# Side-chain swaps in a minibinder against a mechanosensitive ion channel

The target was a mechanosensitive ion channel from Pikeienuella piscinae.

Target sequence: MPFSSMGTVQNHSRDWVKIKFTFHVPVETDVEKVRKLVKRVGVELLEDPELEGKFIEPMKSQGAVAIKGQSFEIGVKYMCKPGQQFTIRRKAYAALQQAFRNNGIELHRPSITLDSGDPLGVAPG

Starting binder sequence: SEIEELKDELENLMDEFSDLSWDMEDAIEKGGEEKFFRLFRKLFRIARGILRRARRIARAGRSSARRRRRIRFYRRMFRRYRRIYLRLRRRRQ

Here is the predicted structure of the unmutated complex.
Amino acid sequence: MPFSSMGTVQNHSRDWVKIKFTFHVPVETDVEKVRKLVKRVGVELLEDPELEGKFIEPMKSQGAVAIKGQSFEIGVKYMCKPGQQFTIRRKAYAALQQAFRNNGIELHRPSITLDSGDPLGVAPG
Amino acid sequence: SEIEELKDELENLMDEFSDLSWDMEDAIEKGGEEKFFRLFRKLFRIARGILRRARRIARAGRSSARRRRRIRFYRRMFRRYRRIYLRLRRRRQ
């Protein structure tokens, strides 16, 4: 799985959920191009009729939050109504994967192995 | 064309709104009321700019369902921050 949730869902409010996740790209990658692609996907998600009314804050790239080995770790965040984070995650992951494939952005695996069953993180495979 | 320029300007304003809204949310988390007030004044100007341009594009018959959904999102967010702003102002009286 190219995406992992390093920021846990911090739900201290009954009205919102904040989601953070990361992915890794090679150190040769144009990070600004990645930021722009993430922003473009964020716009597409706001325009998606299935997701209307679910976002509280739009999906945004936090840029490179770390360098790990030969990879930049790229952070992404959004905020949504409680209970909507999984539908958004599914569509966001799919849209990001497609956008990166279409634009030649290679994704590295963020971790060696994770146990199955983490509903908020990168699942196996 | 003038309509394409309006669309470009609208896209820029919506992008700026999104960045500013995250800054406002961060201010709420940190309890920075003075920063929140400054940011809200800027957000208000941006929201007005978005609305004016969206209306012009719609009057020219060039509005789209995708753009309308984004505008509804920004209106909802603006109303949310306006409620917070008014509540905080009332507390200071």

All structures and binding effects reported here were predicted by computation, and none was measured.

## 1. Phe17Arg and Ile28Leu

Neither Phe17 nor Ile28, in binder helix 1, steadily touched the target. The mutant was predicted to bind worse, leaving the starting design as the incumbent. In a shifted pose, Arg17 formed a salt bridge with target Glu57 and Leu28 met target His12. Binder Trp22 lost target Pro58 and Lys60, which may have outweighed those gains.

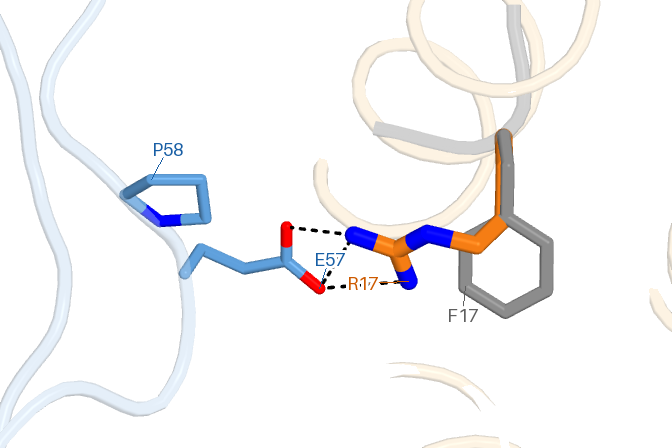
Phe17Arg near target Glu57 and Pro58, with the old binder overlaid on the new pose (old side chain gray, new orange, target blue). The close-ups each come from a single predicted structure, whose polar contacts are dashed; the text counts only contacts that most of the models share.

## 2. Arg69Lys

Arg69, in binder helix 3, hydrogen-bonded to the backbone of target Glu47 and lay against Glu47, Pro49 and Glu52. The swap was computed to be highly unfavorable, and no reliable pose emerged. Since lysine kept the charge, arginine's reach and flat, hydrogen-bonding guanidinium group probably mattered.

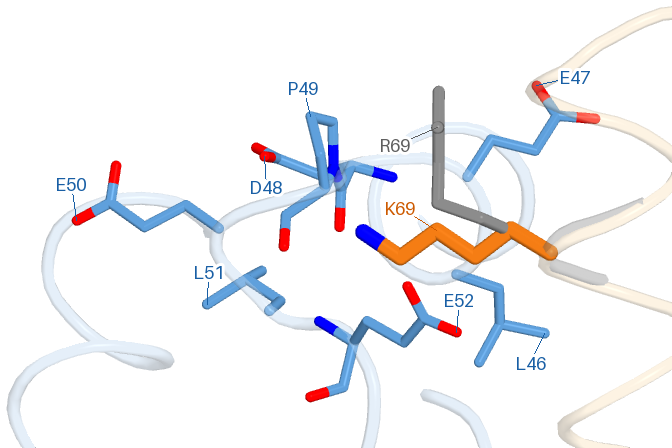
Arg69Lys overlaid on the earlier pose, near target Glu47, Pro49 and Glu52.

## 3. Ser21Asn and Arg70Lys

Binder Ser21 hydrogen-bonded to target Glu57, while Arg70 rested on target Val43 and Leu46 and paired with Glu47. The mutant was far inferior by the score and could not be placed with confidence. Either the bulkier asparagine or the shorter lysine could have been responsible.

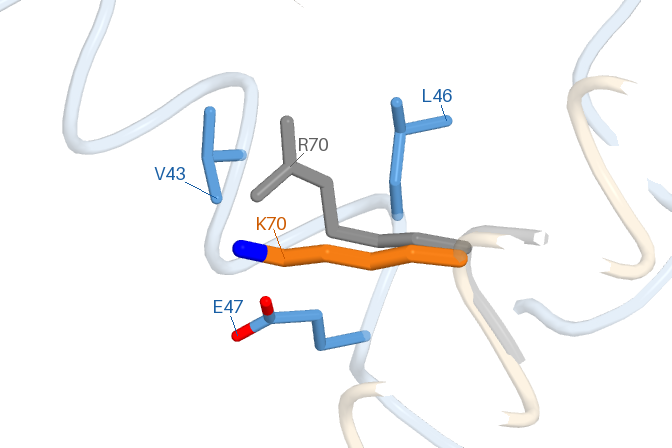
Arg70Lys overlaid on the earlier pose, near target Val43, Leu46 and Glu47.

## 4. Arg38Glu, Arg69Met and Arg70Lys

Arg38, in binder helix 2, had no stable target contact, whereas Arg69 and Arg70 both engaged target Glu47. These swaps were expected to reduce affinity sharply. No dependable pose was found, plausibly because the hold on that acidic patch had weakened.

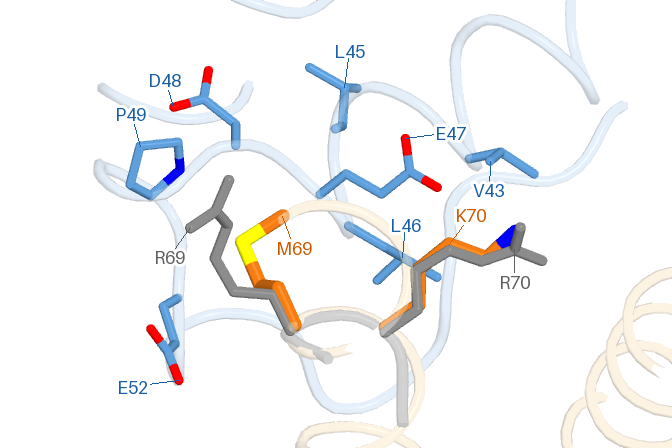
Arg69Met and Arg70Lys overlaid on the earlier pose, near target Leu46, Glu47 and Glu52.

## 5. Arg66Leu, Arg69Lys and Arg70Thr

These binder arginines converged on target Glu47, with Arg66 and Arg70 forming salt bridges. The mutant was predicted to bind far worse. It docked differently, with Leu66 on target Gly69 and Gln70, Lys69 on target Val27, and Thr70 on target Ile67. The arginine cluster had apparently helped select the original site.

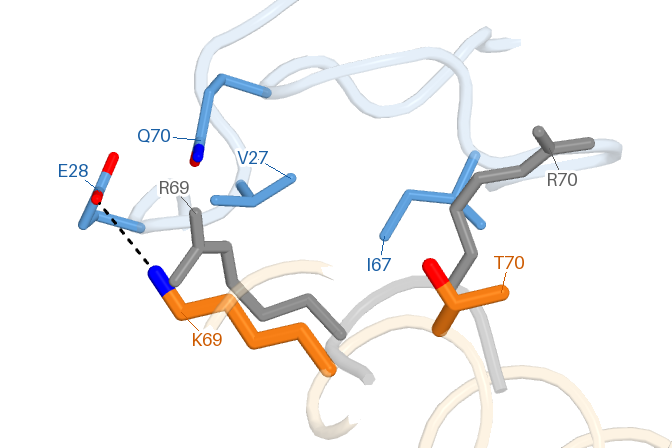
Arg69Lys and Arg70Thr near target Val27 and Ile67, with the old binder overlaid on the new pose.

## 6. Glu29Lys, Phe73Leu and Arg76Met

Binder Glu29 paired with target Lys18, Phe73 covered target Leu46 and Phe55 through Pro58, and Arg76 touched target Gly53. The combination was computed to be very unfavorable and gave no trustworthy pose. Charge repulsion and lost aromatic packing were both plausible causes.

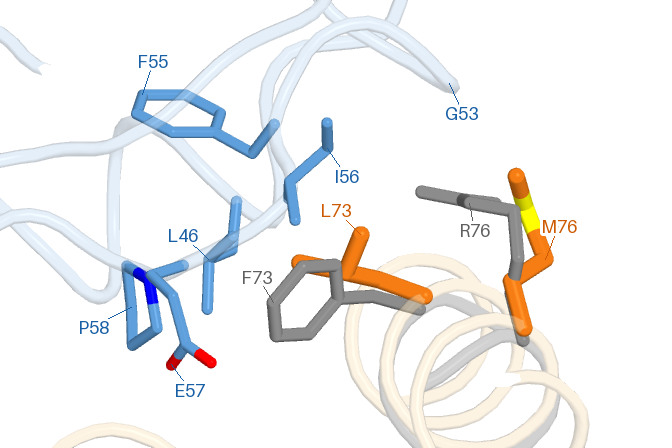
Phe73Leu and Arg76Met overlaid on the earlier pose, near target Leu46, Gly53 and Phe55.

## 7. Ser21Val and Glu29Asp

Binder Ser21 and Glu29 made polar contacts with target Glu57 and Lys18, respectively. Swapping both was predicted to be very harmful, and the binder's position became uncertain. Valine's lack of a hydroxyl offered one explanation, although its effect was not isolated.

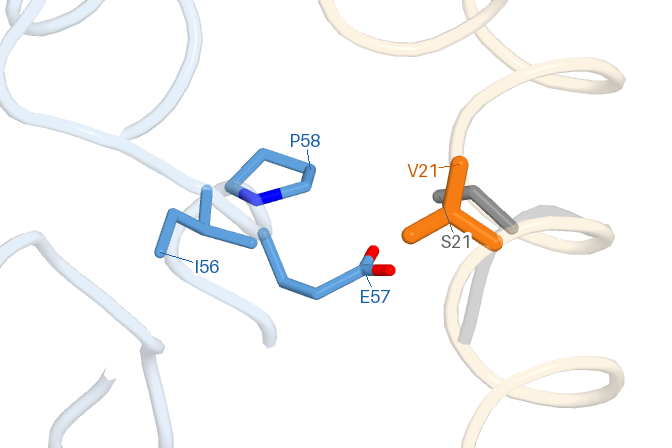
Ser21Val overlaid on the earlier pose, near target Ile56, Glu57 and Pro58.

## 8. Glu25His, Phe44Ile and Arg66Lys

Binder Glu25 lay against target Met79 and the like-charged Glu57, Phe44 had no lasting target contact, and Arg66 paired with target Glu47. The mutant was predicted to bind better and became the incumbent. In a shifted pose, His25 lay against target Trp16 and Met79, and Lys66 touched target Glu47 without a salt bridge. Binder Glu11 and Ser18 gained polar contacts with target Lys39 and Glu57, respectively. Relief of repulsion at position 25 may have contributed, but no single swap could be credited.

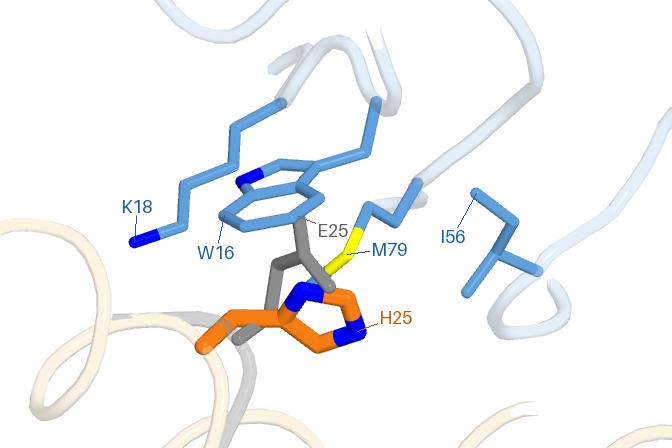
Glu25His near target Trp16 and Met79, with the old binder overlaid on the new pose.

## 9. Met24Leu, His25Glu and Ala58Ile

Of these binder residues, only His25 consistently met the target, at Trp16 and Met79. By the score, the mutant was far inferior to the incumbent. It adopted another pose, in which Glu25 merely grazed target Asn11, Trp16 and Lys18, consistent with an acid being poorly suited to this position.

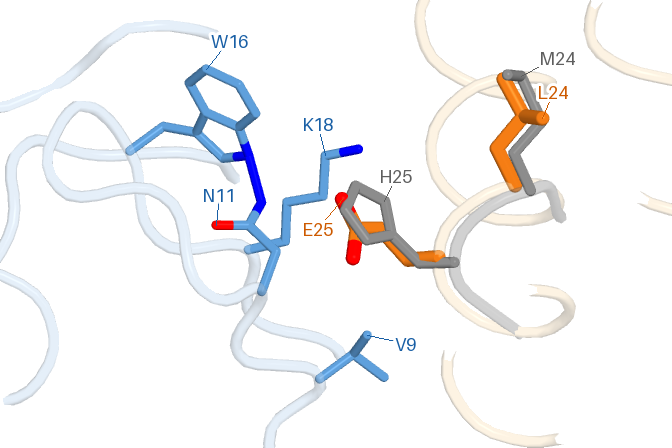
His25Glu and Met24Leu with target Asn11, Trp16 and Lys18, the old binder overlaid on the new pose.

## 10. Asp26Ser, Arg70Pro and Arg80Gln

Binder Asp26 paired with target Lys18, Arg70 touched target Val43, and Arg80 contacted target Ile56 and the backbone of target Asp15. The swaps were expected to reduce affinity greatly. Ser26 offered Lys18 only a hydrogen bond, Pro70 and Gln80 disengaged, and binder Arg69 lost its salt bridge to target Glu47. Proline may also have distorted helix 3.

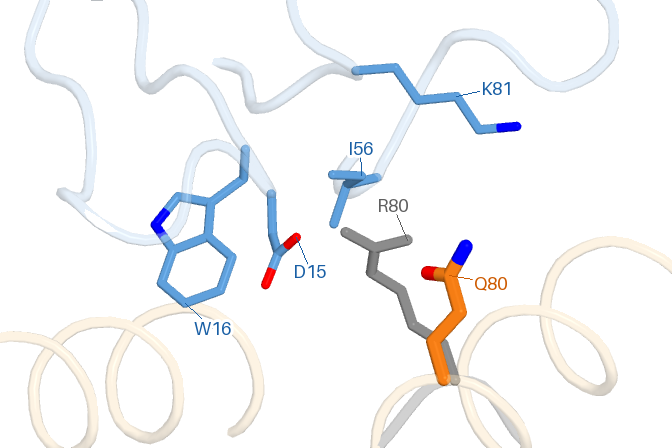
Arg80Gln near target Asp15, Trp16 and Ile56.

## 11. Glu29Val and Lys66Tyr

Binder Glu29 hydrogen-bonded to target Trp16 and paired with Lys18, while Lys66 touched target Glu47. Much worse binding was predicted. Val29 still touched target Trp16 and Tyr66 met target Val43, but this packing probably could not replace the carboxylate's polar bonds.

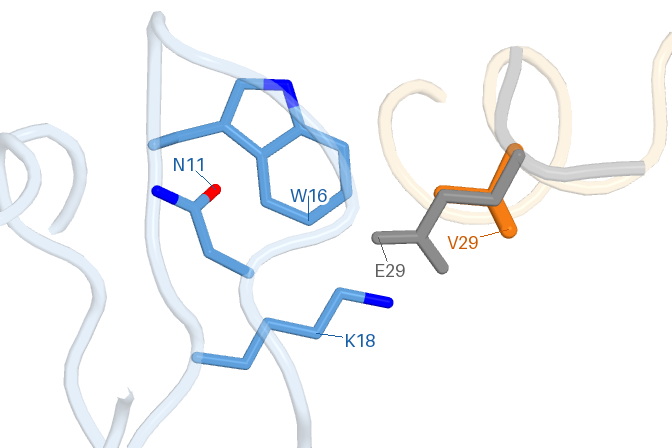
Glu29Val near target Asn11, Trp16 and Lys18.

## 12. Lys7Glu and Tyr81Asn

Binder Lys7 had no stable target contact, and Tyr81 only brushed target Ile56 and Glu57. The pair was computed to be favorable and was carried forward. Neither new residue held the target, and binder Met77 moved from target Ile56 to Pro58. The contacts did not explain the gain.

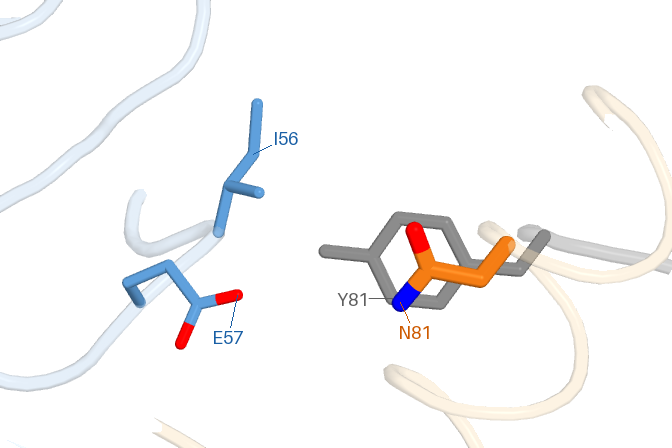
Tyr81Asn near target Ile56 and Glu57.

## 13. Glu29Arg and Phe73Ile

Binder Glu29 engaged target Arg14, Trp16 and Lys18, and Phe73 sat against target Leu46, Phe55 and Pro58. The mutant was inferior by the score. In a shifted pose, Arg29 faced the like-charged target Lys18, and Ile73 retained only target Leu46. Repulsion and reduced hydrophobic coverage may both have contributed.

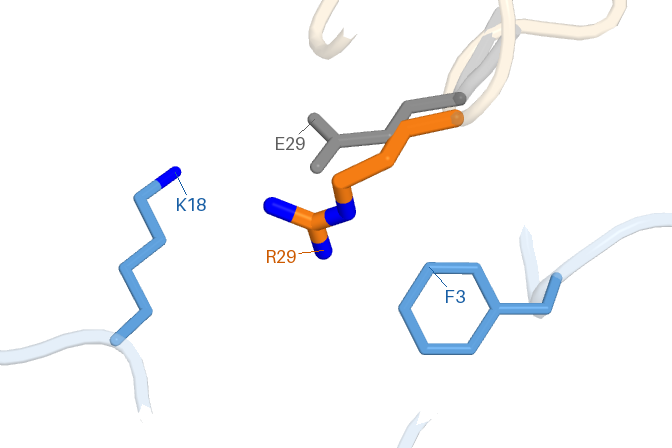
Glu29Arg near target Phe3 and Lys18, with the old binder overlaid on the new pose.

## 14. Trp22Arg and Arg80Ile

Binder Trp22 spanned target Lys18, Glu57, Lys77, Tyr78 and Met79, while Arg80 reached target Asp15 and Ile56. The swaps were predicted to be very harmful. The pose shifted, with Arg22 bonding to target Glu57 and the Pro58 backbone, and Ile80 scarcely reaching target Ile56. The new polar bonds probably could not offset losing the indole's broad packing and the Arg80 contacts.

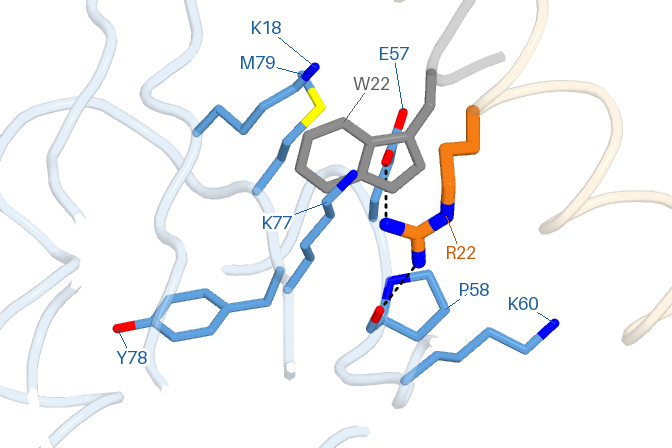
Trp22Arg near target Lys18, Glu57, Pro58 and Met79.

## 15. Glu33Asp

Glu33, in binder helix 2, made no persistent target contact. The swap was predicted to be harmless but brought no clear gain, so the incumbent stayed. Asp33 kept the charge and also lay off the interface, which likely explained the result.

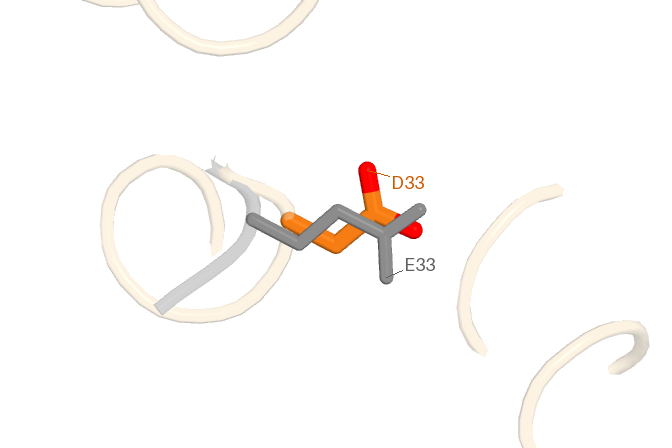
Glu33Asp, with no target residue close enough to be drawn.

## 16. Ile28Tyr and Glu29Asp

Both binder residues touched target Trp16, and Glu29 also engaged target Arg14 and Lys18. Affinity was expected to stay about the same, and the swaps were not kept. Tyr28 lay against target Trp16, while Asp29 preserved the hydrogen bond to it and the salt bridge to Lys18. A shorter acid apparently sufficed in this background.

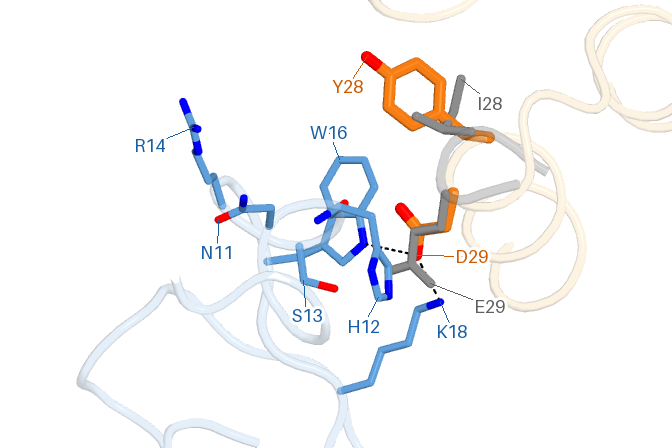
Glu29Asp and Ile28Tyr near target His12, Trp16 and Lys18.

## 17. Phe17Arg

Binder Phe17 still lacked a steady target partner. The swap was expected to enhance affinity, and this mutant became the incumbent. Arg17 formed a salt bridge with target Glu57, the likely source of the gain, and binder Ser18 added a hydrogen bond to target Lys60. The same bridge had formed in mutant 1, so that poorer result may have reflected Ile28Leu or the earlier background.

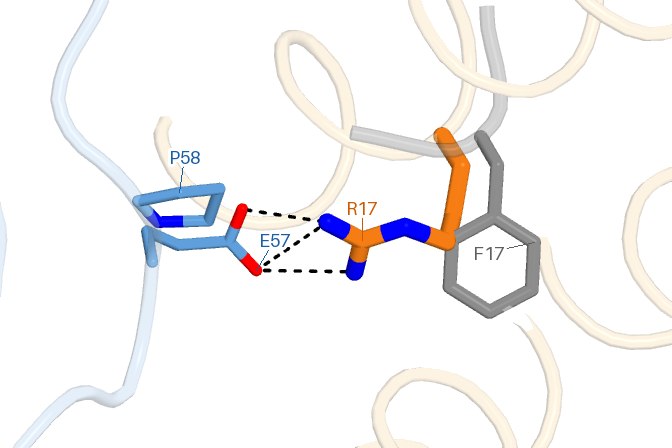
Phe17Arg near target Glu57 and Pro58.

## Final design and target preferences

The best design was mutant 17, which carried Lys7Glu, Phe17Arg, Glu25His, Phe44Ile, Arg66Lys and Tyr81Asn. It was far superior to the start by the score, and its interface was modelled with confidence.

Final binder sequence: SEIEELEDELENLMDERSDLSWDMHDAIEKGGEEKFFRLFRKLIRIARGILRRARRIARAGRSSAKRRRRIRFYRRMFRRNRRIYLRLRRRRQ

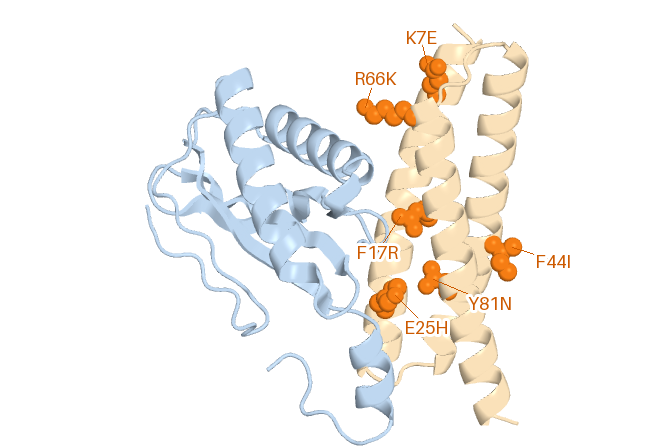
The final complex, with the target pale blue, the binder pale orange and side chains that differ from the start as orange spheres.

The predictions favored an interface carried by binder helices 1 and 3. Helix 1 placed a large aromatic, Trp22, across the target's strands, with His25 and Ile28 against target Trp16. Binder Arg17, Ser18 and Ser21 supplied positive charge and hydrogen bonds to target Glu57. Acids matched the target's lysines: binder positions 11 and 15 faced Lys39, 19 faced Lys60, and 26 and 29 faced Lys18. On helix 3, the favored arrangement kept Arg69 on target Glu47, Arg70 on target Val43, aromatic Phe73 on the hydrophobic patch around target Leu46 and Phe55, and the long Met77 and Arg80 on target Ile56.

The arginines at binder positions 17 and 69 had the clearest support, from single swaps, and even lysine was disfavored at 69. With less certainty, because the swaps came in groups, the predictions argued against an acid at 25, a basic or nonpolar residue at 29, proline within helix 3, and replacing binder Ser21, Trp22, Arg70, Phe73 or Arg80.